# Mutating a nanobody against an ABM domain-containing protein

The target was an ABM domain-containing protein from Pseudomonadota.

Target sequence: MSQPIKLVAMMDLKTDAWPNIAAAVEQCVTLSRQEPGNMSYTVNKDLDKADRIVFIECWANEAAIDEHNSTAHFQNLIKTVEPYLREPMQLLKLSEITTF

Starting nanobody, numbered sequentially along the chain: EVQLLESGGGEVQPGGSLRLSCAASGFTISKVYMSWYRQAPGKQREWVSTIIIPGDTYYAESVKGRFTISRDNAKNTLYLQMSSLRAEDTAVYYCAKPFPTPERQLEYPSYVEYWGQGTLVTVKP

Structure prediction before any mutation:
Amino acid sequence: MSQPIKLVAMMDLKTDAWPNIAAAVEQCVTLSRQEPGNMSYTVNKDLDKADRIVFIECWANEAAIDEHNSTAHFQNLIKTVEPYLREPMQLLKLSEITTF
Amino acid sequence: EVQLLESGGGEVQPGGSLRLSCAASGFTISKVYMSWYRQAPGKQREWVSTIIIPGDTYYAESVKGRFTISRDNAKNTLYLQMSSLRAEDTAVYYCAKPFPTPERQLEYPSYVEYWGQGTLVTVKP
């Protein structure tokens, strides 16, 4: 049974990175929400680490994620943020536990 | 489901050439990043090469100029053309589907989704 897949992508940014990346982030969020396989897509500040942003996403399946990763808005996002990353981007790929 | 099946390994003399293949199924190779890794006996697995979308290629310094990564989208197959082979190239070579990362992070992707079973390349002394 194919279950939705959640992604948590964490980006630790250099000080004052946000003005340089905000437009690319906004475009990526807006266009990602329009993708047929997207179920949700948000970018969030880490309340405990001022320069960390966290993407929390839900996708219908792996093919939807592959399609998203091939889009211009995703490719532009990773290119634009690269110079501003303090550390390599981290990713969690998750399936919800639904049986108790 | 998702499979990565390597072939083309074997024994070769120094200075020789080999072409490795990785037949992919369960996803579309042109829509993802694909990588080669290798592991020599008793060593840690190391990155060799990555091809990204739409087709730019990146190589470890130790293989640059000697190895070429490519793909045939119609056959859903990844290739590694190896030339000017040296003894230090002896390793098991793995096909991999990493999660996309920025260019400077290609050697250390956040997550490798799938690995192939590996194919052995032996460069004789």
């Amino acid at each position: 049974m194919s279950q939705p897949i959640k992604l948590v992508a964490m980006m630790d940014l250099k000080t004052d990175a946000w003005p340089n990346i905000a437009a690319a982030v906004e475009q990526c969020v807006t266009l990602s929400r329009q993708e047929p396989g997207n179920m949700s897509y948000t970018v969030n500040k880490d309340l405990d680490k001022a320069d960390r942003i966290v993407f929390i996403e839900c996708w219908a399946n792996e093919a939807a994620i592959d399609e998203h990763n091939s889009t211009a808005h995703f490719q532009n996002l990773i290119k634009t943020v690269e110079p501003y990353l303090r550390e390599p981007m981290q990713l969690l790929k998750l399936s919800e536990i639904t049986t108790f | 489901e998702v499979q990565l099946l390597e072939s083309g390994g074997g024994e070769v003399q120094p200075g020789g050439s080999l072409r490795l293949s990785c037949a992919a199924s369960g996803f579309t190779i042109s829509k993802v990043y694909m990588s080669w890794y290798r592991q020599a006996p008793g060593k840690q697995r190391e990155w060799v090469s990555t091809i990204i979308i739409p087709g730019d290629t990146y190589y470890a310094e130790s293989v640059k100029g000697r190895f070429t990564i490519s793909r045939d989208n119609a056959k859903n197959t990844l290739y590694l053309q190896m030339s000017s082979l040296r003894a230090e190239d002896t390793a098991v070579y793995y096909c991999a589907k990493p999660f996309p990362t920025p260019e400077r992070q290609l050697e250390y992707p956040s997550y490798v989704e799938y690995w192939g079973q590996g194919t052995l390349v032996t460069v004789k002394p």

Every structure here was predicted, and every binding outcome was inferred from those structures rather than measured.

## 1. Y108T

We began in the nanobody's CDR3 loop with Y108T. Tyr108 had no steady contact with the target. The mutation was computed to be neutral, so the starting design stayed. Thr108 only grazed the target's Pro88, and there was probably little to gain or lose.

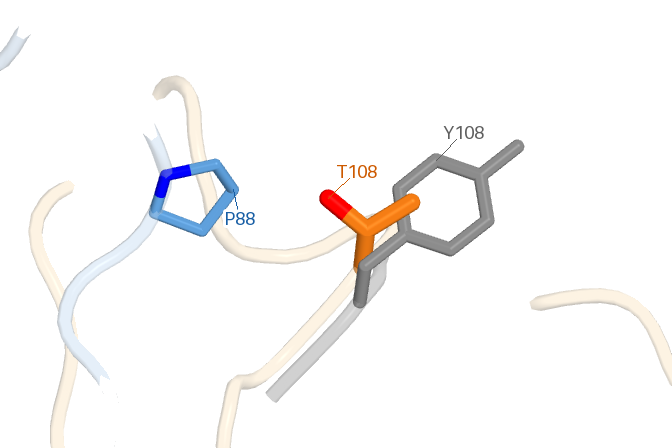
Y108T near the target's Pro88, with the old side chain gray, the new one orange and the target blue. These views use one predicted model apiece and draw its polar contacts as dashes; the text goes by what most predictions agree on, which may be fewer bonds.

## 2. I53V and Y111K

Next came I53V in CDR2, paired with Y111K in CDR3. Ile53 had rested on the target's Ser70, and Tyr111 on its Lys93. The pair was predicted to destabilize the complex severely and was dropped. The mutant could not be placed reliably on the target. A lysine beside Lys93 may have been repelled, though the shorter valine could also have contributed.

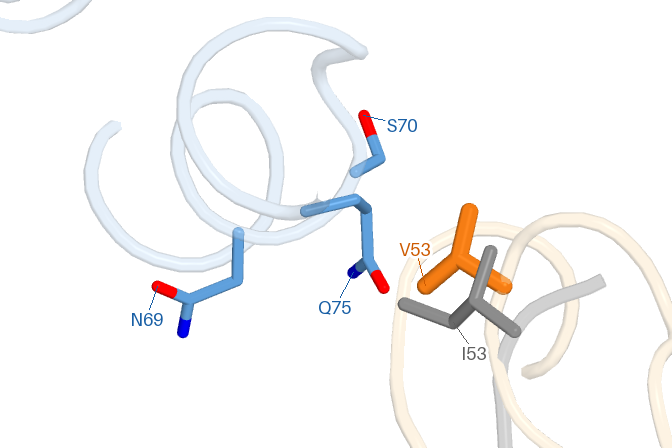
I53V with the target's Asn69, Ser70 and Gln75.

## 3. I53H and Q105Y

Here I53H replaced that same isoleucine beside the target's Ser70, while Q105Y replaced a CDR3 glutamine lying against its Pro88. This mutant was computed to be unfavorable and was set aside. His53 held no steady contact, whereas Tyr105 spread across the target's Leu85, Glu87 and Pro88. Losing the packing at Ser70 may have outweighed that gain.

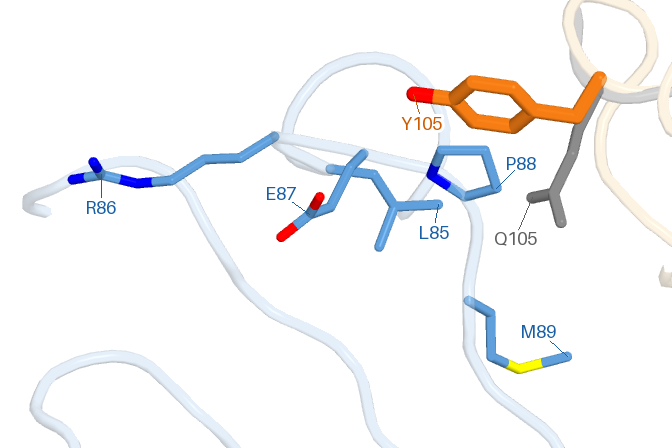
Q105Y with the target's loop from Leu85 to Met89.

## 4. Q105L

What about Q105L, which made the neighbor of the target's Pro88 purely aliphatic? It was computed to be highly unfavorable, and Gln105 stayed. Leu105 settled against the target's Glu82 instead, and the nanobody shifted, its Tyr33 and Ile53 losing the target's Gln75 and Ser70. Hydrophobicity alone was apparently not enough here.

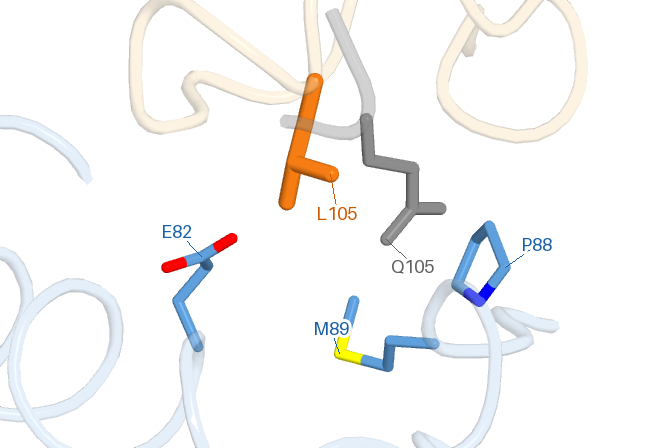
Q105L with the target's Glu82, Pro88 and Met89.

## 5. R104T and Y111T

R104T and Y111T shortened two CDR3 side chains. Arg104 had leaned on the target's Glu82 and hydrogen-bonded to it through the backbone, and Tyr111 had met the target's Lys93. Predicted to destabilize the complex, the pair was not kept. Thr104 still bonded to Glu82, but Thr111 lost steady contact, and the binder's Phe99 left the target's Leu7 and Asn69. Reduced packing was a plausible cause, with neither mutation isolated.

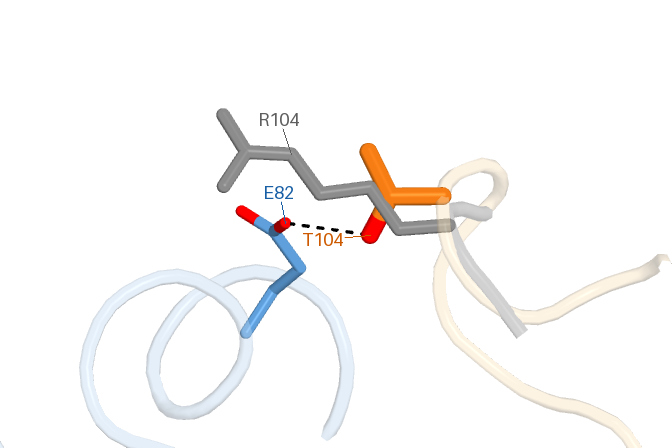
R104T beside the target's Glu82.

## 6. F99W and E103P

F99W enlarged a CDR3 ring seated against the target's Leu7, Asn69 and Leu91. E103P removed a glutamate that made a backbone hydrogen bond to the target's Glu82 despite their like charges. The combination was computed to be strongly unfavorable and was discarded. Trp99 traded Asn69 for the target's Lys93, and Pro103 hardly reached Glu82. The bigger ring may have fitted poorly, although proline could also have altered the loop.

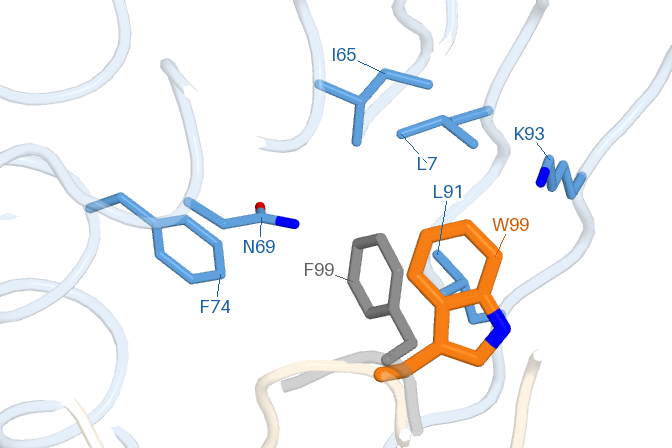
F99W among the target's Leu7, Ile65, Asn69, Phe74, Leu91 and Lys93.

## 7. T101V and Y114D

Still in CDR3, T101V changed a residue that brushed the target's Ile78, and Y114D replaced a tyrosine packed against and hydrogen-bonded to its Glu62. Together they were predicted to destabilize the complex, so neither was retained. Val101 made only glancing contacts, and Asp114 made no steady ones. Repulsion between that aspartate and Glu62 was one possible reason.

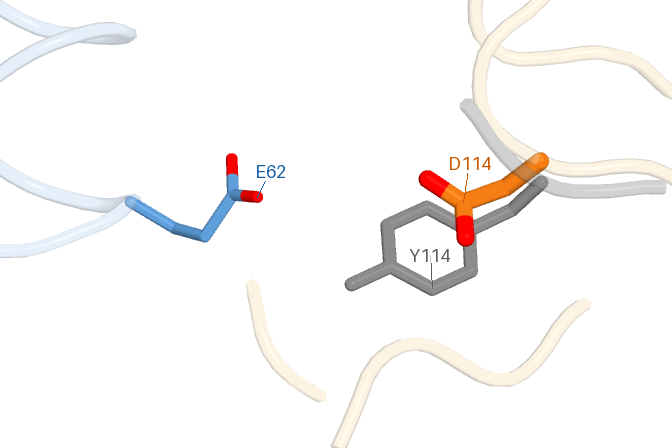
Y114D with the target's Glu62.

## 8. R104K and Y114R

R104K kept a positive charge against the target's Glu82, while Y114R put another in place of the tyrosine bonded to its Glu62. Predicted stability was essentially unchanged, and the starting design remained the best design so far. Lys104 preserved the arginine's contacts, while Arg114 found no steady partner. The tyrosine's bond thus seemed dispensable, at least with a positive replacement near this acidic patch.

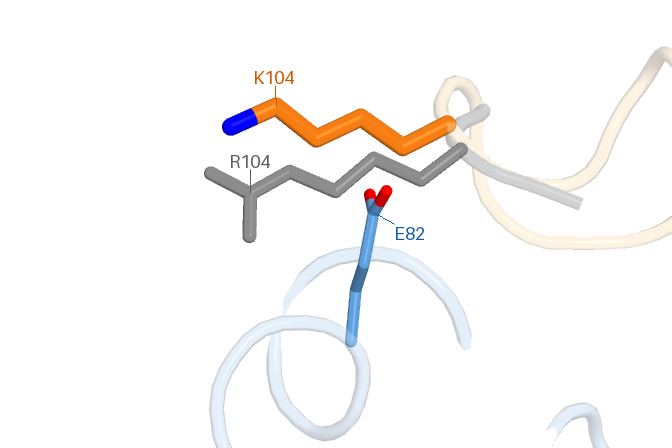
R104K beside the target's Glu82.

## 9. T101A

T101A trimmed the threonine that skimmed the target's Ile78. It was computed to be neither favorable nor unfavorable and was not carried forward. Alanine skimmed Ile78 just as lightly, suggesting that the threonine's hydroxyl and methyl had added little.

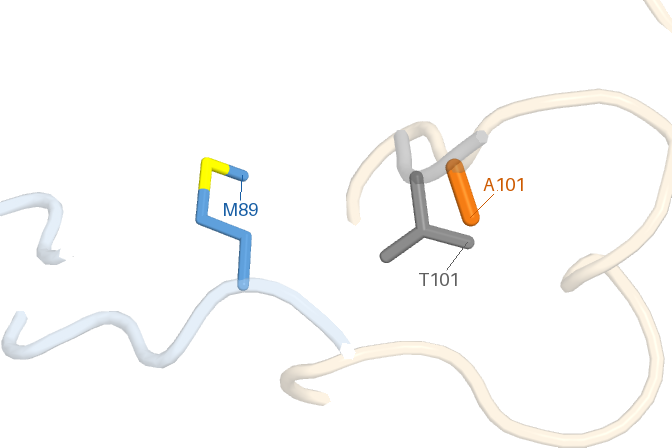
T101A with the target's Met89.

## 10. Q105Y

Now Q105Y returned alone, replacing the glutamine against the target's Pro88. It was predicted to stabilize the complex, and this mutant became the best design so far. Tyr105 covered the target's Leu85, Glu87 and Pro88, and the binder's Arg104 gained hydrogen bonds to the target's backbone at Glu82 and Leu85. A broad ring with a polar tip probably suited this loop better than glutamine or leucine. Looking back, this pointed to I53H as the liability in mutant 3.

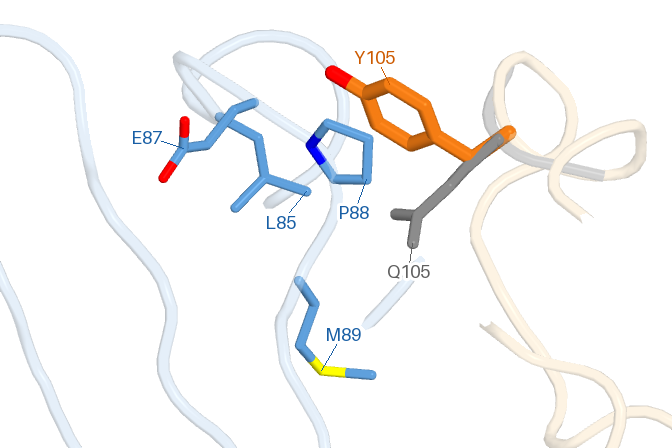
Q105Y with the target's Leu85, Glu87, Pro88 and Met89.

## 11. F99D and Y114Q

On that new background, F99D and Y114Q removed two aromatic rings. Phe99 now nestled among the target's Leu7, Asn69, Phe74, Met89 and Leu91, and Tyr114 still bonded to its Glu62. The mutations were predicted to destabilize the complex greatly and were rejected. No trustworthy arrangement emerged, so new contacts could not be read. Burying a charge in a largely hydrophobic pocket was the likeliest problem, though Y114Q may have shared the cost.

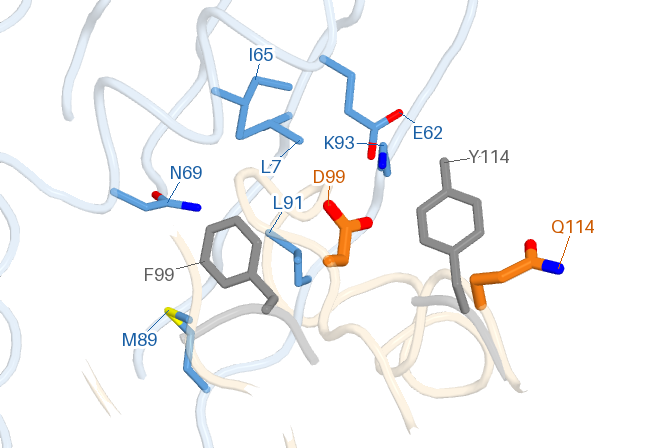
F99D and Y114Q laid onto the earlier design's pose, with the target's Leu7, Glu62, Asn69, Met89 and Leu91.

## 12. T101A and Y111L

T101A came back, joined by Y111L. Thr101 still grazed the target's Ile78, while Tyr111 now lay on the target's Pro88 and Met89, bonding to the latter's backbone. This pair was computed to be favorable, and both mutations were kept. Ala101 stayed marginal, Leu111 rested against Met89, and the binder's Tyr105 took over from Arg104 in bonding to the target's Leu85 backbone. Since T101A had been neutral earlier, leucine's nonpolar fit against methionine was a tempting explanation, but Y111L was never tried alone.

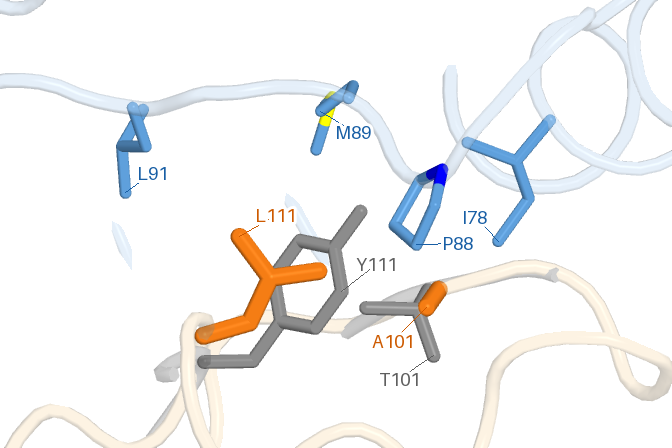
Y111L and T101A with the target's Ile78, Pro88, Met89 and Leu91.

## 13. E103P and Y108T

E103P and Y108T then reappeared together. By this point Glu103 scarcely met the target's Glu82, and Tyr108 had come to rest on its Pro88. With the pair predicted to stabilize the complex, we had a new best design so far. Both replacements made much the same contacts as before, so contacts did not explain the gain. Proline may have stiffened the loop or removed lingering repulsion from Glu82, but the credit could not be divided.

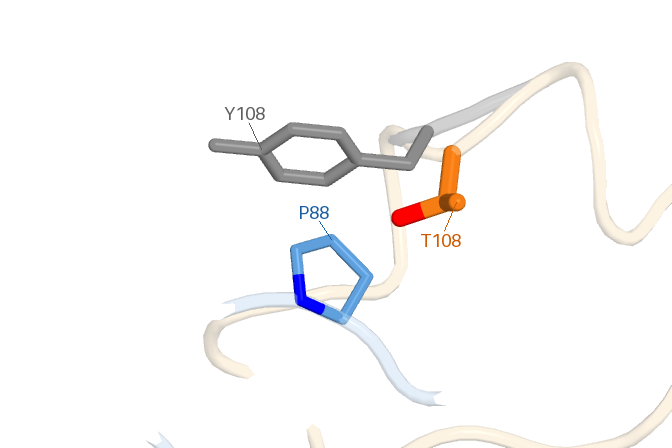
Y108T beside the target's Pro88.

## 14. F99L

F99L put a smaller hydrophobic side chain where phenylalanine touched the target's Asn69, Phe74, Met89 and Leu91. The change was computed to be very unfavorable, and Phe99 stayed. No dependable placement of the nanobody was found. Leucine presumably lacked the size and flat face needed to fill this pocket.

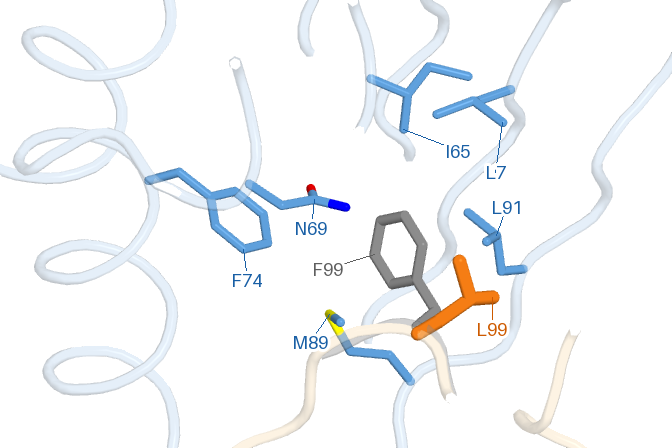
F99L among the target's Leu7, Ile65, Asn69, Phe74, Met89 and Leu91.

## 15. F99W and L111V

F99W put a larger ring in the same pocket, while L111V shortened a leucine that now only brushed the target's Met89 and Leu91. These mutations were predicted to destabilize the complex sharply and were left behind. Val111 contacted Leu91, and Trp99 lay against the target's Leu7, Ile65 and Leu91, abandoning Asn69, Phe74 and Met89. Both tryptophan mutants had lost Asn69, suggesting a poor fit, although each carried a second mutation.

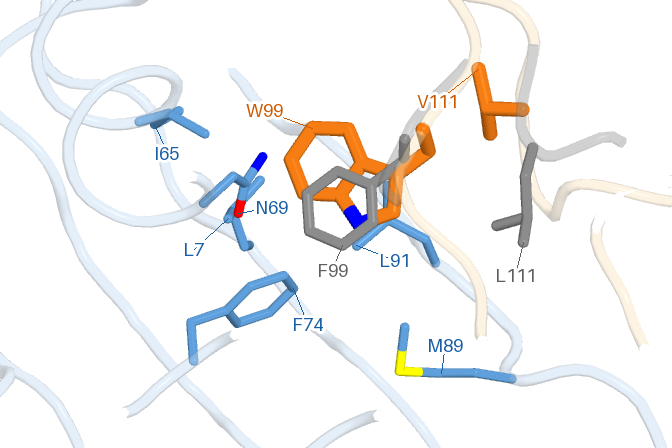
F99W and L111V with the target's Leu7, Ile65, Asn69, Phe74, Met89 and Leu91.

## 16. F27H

Over in CDR1, F27H replaced a phenylalanine in faint contact with the target's Asp66. Computed stability hardly moved, and the mutation was not adopted. Histidine touched Asp66 just as faintly, probably sitting too far out for its polarity to matter.

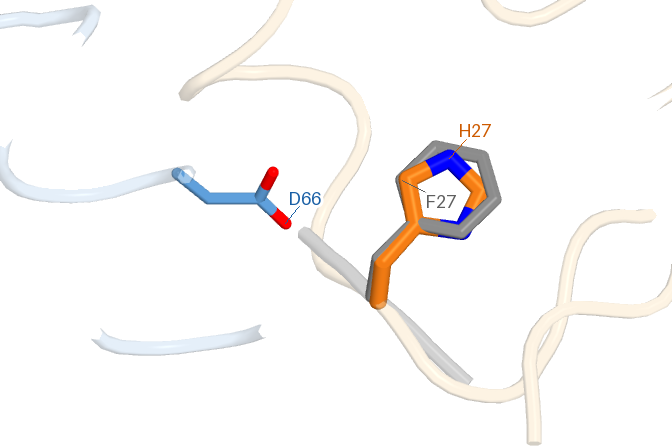
F27H near the target's Asp66.

## What this target wanted

The best design overall was mutant 13, carrying T101A, E103P, Q105Y, Y108T and Y111L. Its complex was predicted to be far more stable than the starting one.

Final sequence: EVQLLESGGGEVQPGGSLRLSCAASGFTISKVYMSWYRQAPGKQREWVSTIIIPGDTYYAESVKGRFTISRDNAKNTLYLQMSSLRAEDTAVYYCAKPFPAPPRYLETPSLVEYWGQGTLVTVKP

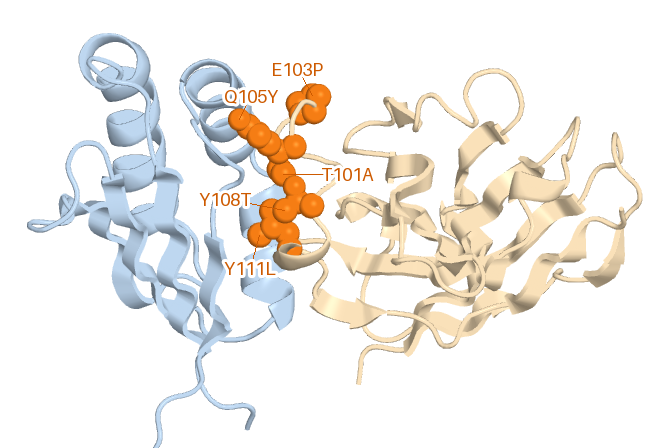
The final complex, with the target pale blue, the binder pale orange and the side chains that differ from the start as orange spheres.

So what did the predictions favor? Above all, they favored phenylalanine at binder position 99, against the target's Asn69, Phe74, Met89 and Leu91, and tyrosine at 105, across its Leu85 to Pro88 loop. Isoleucine at 53 was preferred beside the target's Ser70. The binder's Leu111 with Ala101, and Pro103 with Thr108, were favored as pairs.

Around that core, the binder's Lys31, Lys97 and Glu113 formed modelled salt bridges with the target's Glu67, Asp66 and Lys93, respectively, and its Tyr33 bonded to the target's Gln75, though none of these was mutated.

The predictions argued against leucine at 99 or 105 and histidine at 53. Less certainly, because they came only in pairs, they also disfavored tryptophan or aspartate at 99, lysine or threonine at 111, and aspartate at 114 beside the target's Glu62.